The target was GrlR, a negative regulator of type III secretion, from Brevundimonas. Its site lay across a face of beta strands, where nonpolar side chains were flanked by charged ones.

Target sequence: MDDGLYRIGFRTRLGTGYGVVVLQNGRIAGGDSSSFYTGSYTVQGARFTATLQLDRHTIVPVLRSVFGVERARIELQGDILGHEAIISGSSPDAPDVSFQAVLSRLA

Starting minibinder, 73 residues: QDIDSTELLLFIKRTDPSAYRFVASVLEDFDDDEEDEEFLRAIARVFRRSKSKKLRAIAEELEKFLEKRKKKR

Here is the predicted structure of the unmutated complex.
């Protein structure tokens, strides 16, 4: 998976959201309208794995998080197909944080 | 759940059980809003570009499903 800027589309039981992330040298960081994420990733063949920290950056009524929590540690796993990835995410500390995601390269 | 999403899920499950596990929760709770449609379209784009003929077949059916639901709105 190349270094770059990616759109991350994600869906939980609370809804669908979109954000952006930067992947660079095994590190991942990004955010959306209400939350940000930081962490690291590993690629082995076509397999993507990552550990992220999810936190809120903006707490206002109109900017509702689809993650259902203000902060959590997130485990990601998925498959890489070209410049895209299909990802599942969960948190051992927050069972309401379970989601599907699609990464698509922007730049 | 409507009949289109149930038939689609059965096709996906028979075609590629791993793909089924990824898309099942999305299709079971699918709302006809633009965010959900774009999310499924993103999945279809990934599957369409796969070297797997099974995933490309699933992408085609996802695209048909989205087109059909767009016309119902």
């Amino acid at each position: 998976m190349d270094d770059g800027l990616y759109r991350i589309g994600f869906r939980t039981r609370l809804g669908t959201g979109y954000g952006v992330v930067v992947l660079q040298n095994g590190r991942i960081a990004g955010g959306d309208s209400s939350s940000f994420y930081t962490g690291s990733y590993t690629v082995q063949g076509a397999r993507f794995t990552a550990t992220l920290q999810l936190d809120r950056h903006t707490i206002v009524p109109v900017l509702r998080s689809v993650f259902g929590v203000e902060r959590a540690r997130i485990e990601l796993q998925g498959d890489i197909l070209g410049h895209e990835a299909i990802i599942s995410g969960s948190s051992p500390d927050a069972p309401d944080v379970s989601f599907q995601a699609v990464l698509s390269r922007l730049a | 759940q409507d009949i289109d999403s149930t038939e689609l899920l059965l096709f996906i499950k028979r075609t590629d059980p791993s793909a089924y596990r990824f898309v099942a929760s999305v299709l079971e709770d699918f709302d006809d809003d633009e965010e959900d449609e774009e999310f499924l379209r993103a999945i279809a784009r990934v599957f369409r570009r796969s070297k797997s003929k099974k995933l490309r077949a699933i992408a085609e059916e996802l695209e048909k499903f989205l087109e059909k639901r767009k016309k119902k709105r």

The binder met this face with helices 2 and 3. All structures and outcomes below were computed with a structural model and remain untested by experiment. Each variant was made from the best design so far, called the template.

V26A/E35Y/F39L sharply lowered predicted affinity. In the template, binder V26 lay against target R11, E35 against target T16 and Y18, and F39 across a patch including target G9, F10 and V102. The variant could not be placed reliably, so lost packing was only a possible cause.

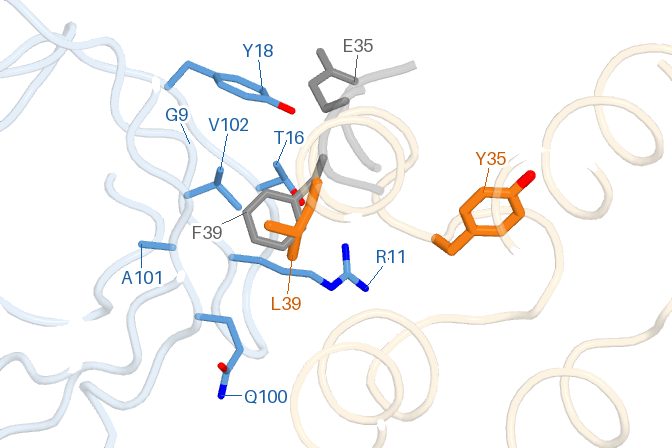
F39L and E35Y overlaid on the template's pose near target G9, T16 and Y18, with old side chains gray, new ones orange and target residues blue. Throughout, dashed lines are the polar contacts of just the one model drawn; only those that persist from model to model count as bonds in the text.

With F22K/D29S/E35L, the design was far less likely to bind, by the model, and had no dependable pose. Binder F22, in helix 2, had covered target I86, I87 and Q100, and D29 had made a backbone hydrogen bond with target R11. Lysine may have suited the isoleucines poorly, but its effect was not isolated.

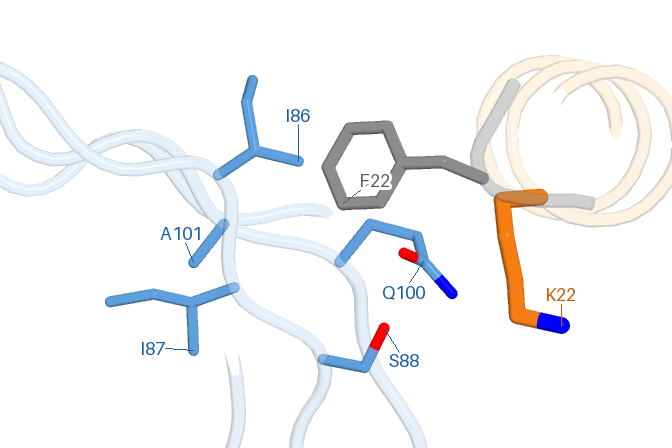
F22K overlaid on the template's pose near target I86, I87 and Q100.

The predicted effect of E35D/I43K/S50T was strongly negative. Binder I43 and S50 had only grazed target V102 and L81, respectively. The binding geometry became uncertain; a charge near nonpolar target V102, or a shorter reach from binder position 35, could have contributed.

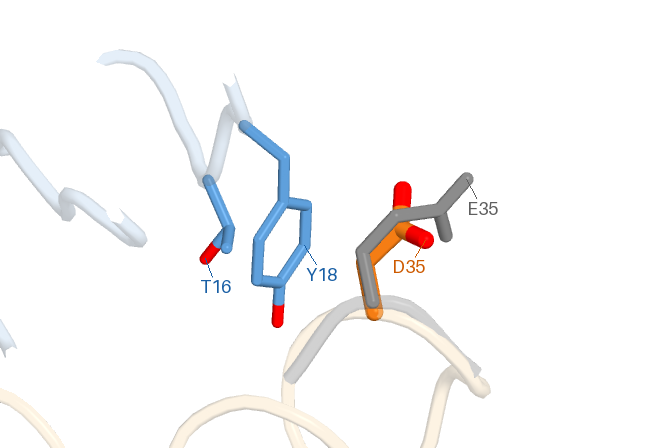
E35D overlaid on the template's pose beside target T16 and Y18.

F22N/E35R/F39S was expected to reduce affinity greatly. It replaced two interface rings with small polar groups and reversed the charge beside target Y18. No trustworthy pose emerged, plausibly because so much nonpolar surface was removed.

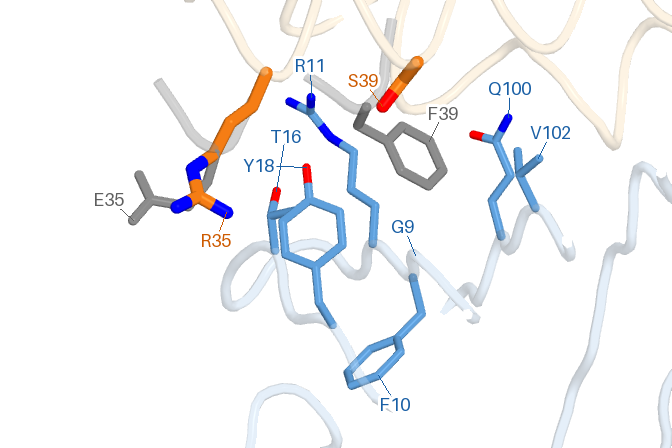
F39S and E35R with target G9, F10, T16 and Y18.

F30I/F39M left predicted affinity about level and was not kept. Binder M39 still covered target G9, F10, T16 and A101 and retained the backbone hydrogen bond to target Y18, while loop position 30 lost only a marginal contact with target R11. Flexible, nonpolar methionine apparently filled much of the ring's role.

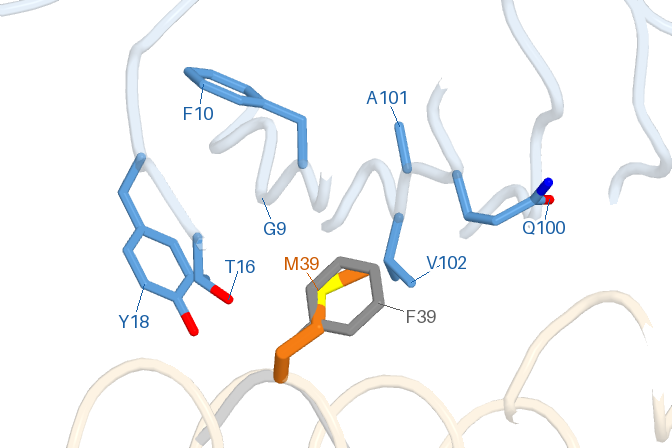
F39M with target G9, F10, T16 and A101.

Predicted affinity rose with A42M/F47Y/R56Q, which became the template. In helix 3, binder A42 had reached only target V102, whereas M42 also reached R7, G9 and Y18. Binder Y47 kept its predecessor's contact with target I86 and added L81. Position 56 had no consistent target contact, so broader packing was the likely benefit, although no edit was tested alone.

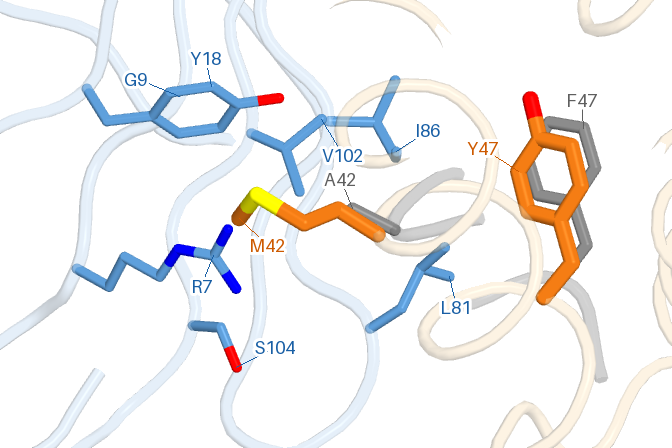
A42M and F47Y with target R7, Y18, L81 and I86.

S25A/V26I/L62I was expected to enhance affinity and was carried forward. Binder A25 touched target Q100 more lightly than serine had, I26 kept the packing on target R11 and Q100, and I62 stayed outside the interface. Elsewhere, binder S18 gained a hydrogen bond to target D79, and D29 a salt bridge to target R11. Several other polar links disappeared, so the contacts did not clearly explain the gain.

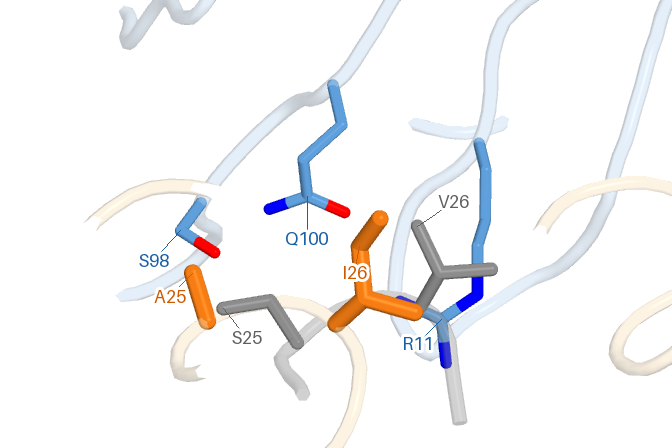
V26I and S25A with target R11 and Q100.

A25R/I26F/F39P made binding much less likely, by the model, and left the pose unresolved. Proline removed the ring lying on target F10 and A101 and may have distorted helix 3. Added positive charge and bulk near target R11 were also possible causes.

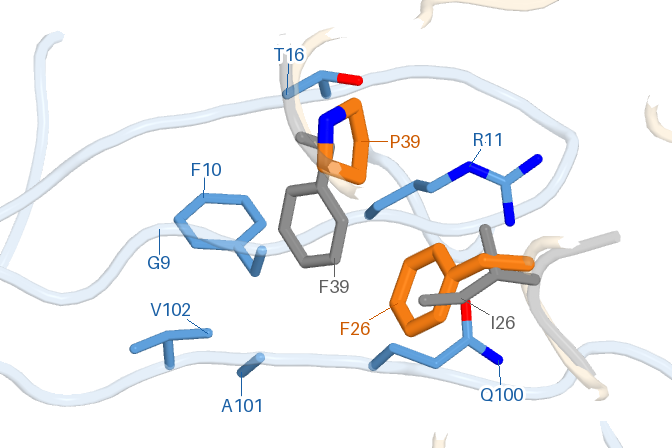
F39P and I26F overlaid on the template's pose near target F10, R11 and Q100.

For F22W/D36E/Y47F, predicted affinity fell steeply. The edits enlarged the ring on target I86, lengthened the acid paired with target R11, and removed the hydroxyl from the ring beside target L81. Without a reliable pose, the contacts offered no explanation.

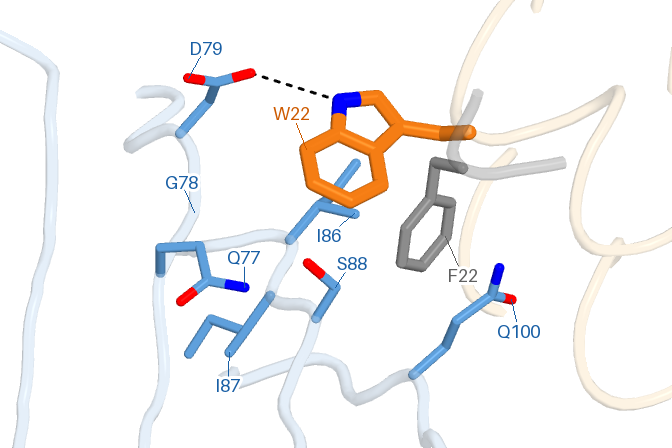
F22W with target I86, I87, S88 and Q100.

V46W/L55Y had a large negative predicted effect. Binder V46 had rested on target E84 and I86; tryptophan spread further, onto D79, I80, L81 and A85. Meanwhile, binder positions 47 and 55 both lost their packing on target L81, suggesting that the bulky ring displaced useful contacts.

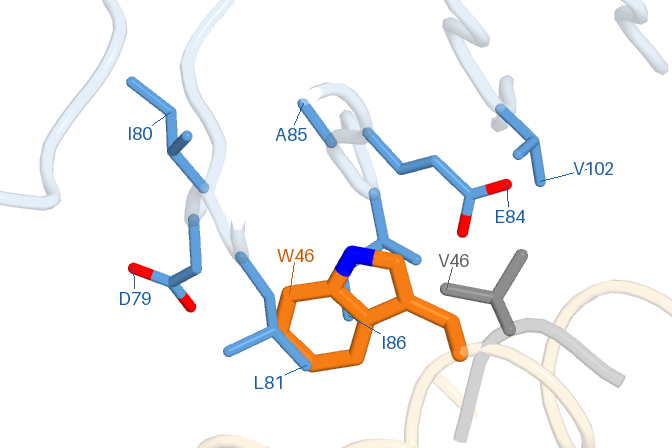
V46W with target D79, L81, E84 and I86.

F39N/I43V/R49M was expected to reduce affinity severely. It put a polar amide where the binder's ring had met target F10 and A101, and removed the charge that paired with target E84. Either loss could have mattered, but the model settled on no clear pose.

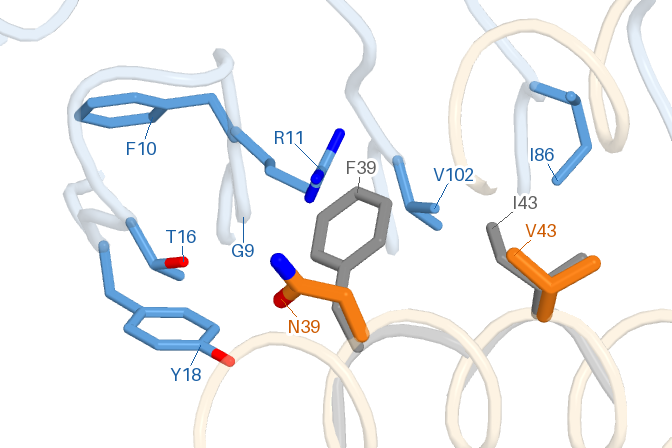
F39N and I43V overlaid on the template's pose near target F10, I86 and V102.

Predicted affinity fell with F22W/F30L/F39L. Binder L39 touched target G9, R11 and T16 but lacked the ring's contacts with F10, Q100 and A101, a possible cost. Binder W22 stayed on target I86 and hydrogen-bonded to the I87 backbone, while position 30 remained peripheral. Neither W22 nor L39 therefore ruled out a defined pose.

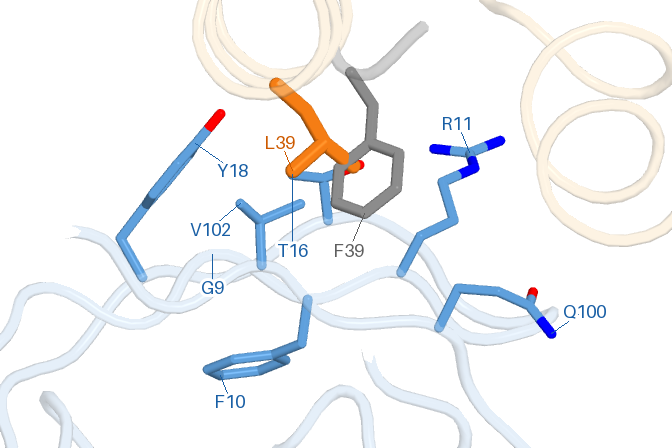
F39L with target G9, F10, R11 and T16.

By the model, F22W/E35T/V46F was far less likely to bind. Binder W22 added hydrogen bonds to target S88 and Q100, and T35 exchanged packing on target T16 for a backbone hydrogen bond to Y18. F46 spread onto target D79, L81 and A85, much as tryptophan had, and binder D29 lost its salt bridge. Crowding at position 46 was again plausible, though not separable from the other edits.

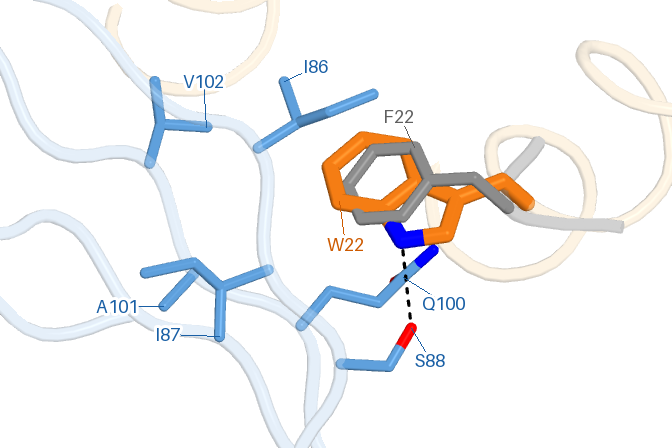
F22W with target I86, S88 and Q100.

The predicted effect of I43V/V46A was positive, and this variant became the template. Binder A46 still contacted target E84 and I86, and V43, like isoleucine, only brushed target I86 and V102. Binder F22, I26 and E35 gained backbone hydrogen bonds to target Q100, R11 and Y18, respectively, although some helix 2 contacts were lost. Smaller side chains on helix 3 may have let the binder sit better against the strands.

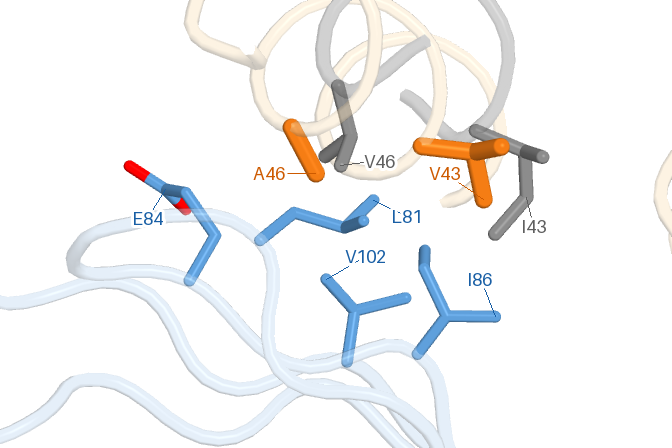
V46A and I43V with target E84, I86 and V102.

E35L/M42A/E60S lowered predicted affinity. Binder L35 lost glutamate's contacts with target T16 and Y18, and A42 retained only target V102; position 60 had no stable contact before or after. The result fitted the earlier gain with methionine, but the loss at position 35 could also account for it.

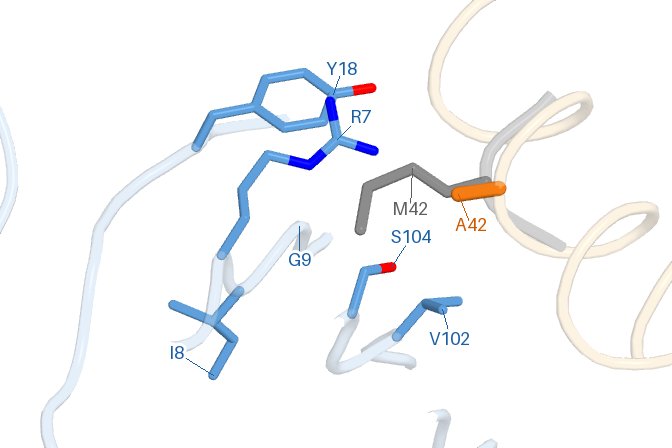
M42A with target R7, G9, Y18 and V102.

With S5A/S18K/D29T, predicted affinity was essentially unchanged, and the template was retained. Binder T29 hydrogen-bonded to target R11, which aspartate had only skimmed. Binder K18 gained a salt bridge to target D79 but approached target R47, so repulsion may have offset the new attractions. Position 5 stayed out of the interface.

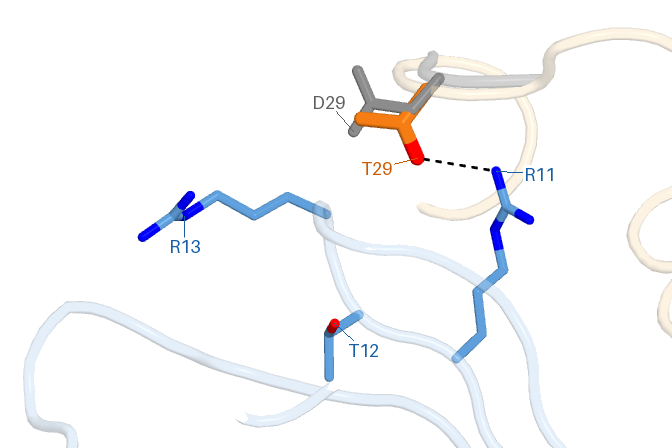
D29T with target R11 and R13.

The best design was the I43V/V46A variant, which also carried A42M/F47Y/R56Q and S25A/V26I/L62I. Its predicted affinity was far above that of the start, and its interface was modelled with confidence.

Final sequence: QDIDSTELLLFIKRTDPSAYRFVAAILEDFDDDEEDEEFLRMVARAYRRSKSKKLQAIAEEIEKFLEKRKKKR

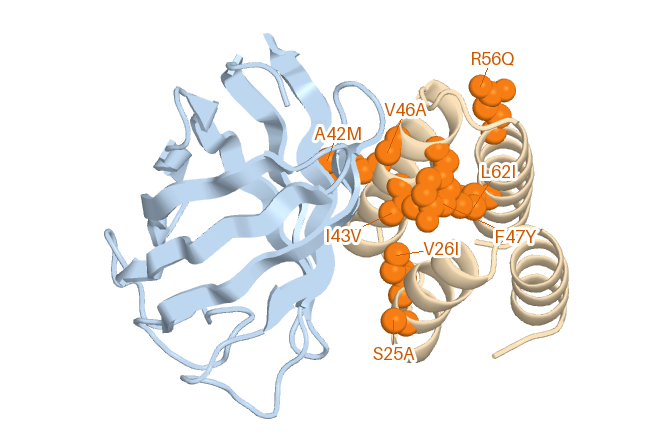
The final complex, with the target pale blue, the binder pale orange and side chains that differ from the start as orange spheres.

Overall, the predictions favored a binder with nonpolar side chains sized to the strand face: phenylalanine at 22 over target I86 and Q100, and phenylalanine at 39 over target G9 and F10, where methionine was also tolerated. They favored a long methionine at 42 reaching target Y18, tyrosine at 47 on target L81 and I86, and compact valine and alanine at 43 and 46. Around this core, the best design kept binder E35 on target T16 and Y18, and paired binder D36, E38 and R49 with target R11, R7 and E84, respectively.

The predictions disfavored variants with polar residues at binder positions 22 or 39, tryptophan at 22, leucine or proline at 39, lysine at 43, aromatic bulk at 46, or a replacement for E35. Because edits always came in groups, these preferences for single positions remained inferences.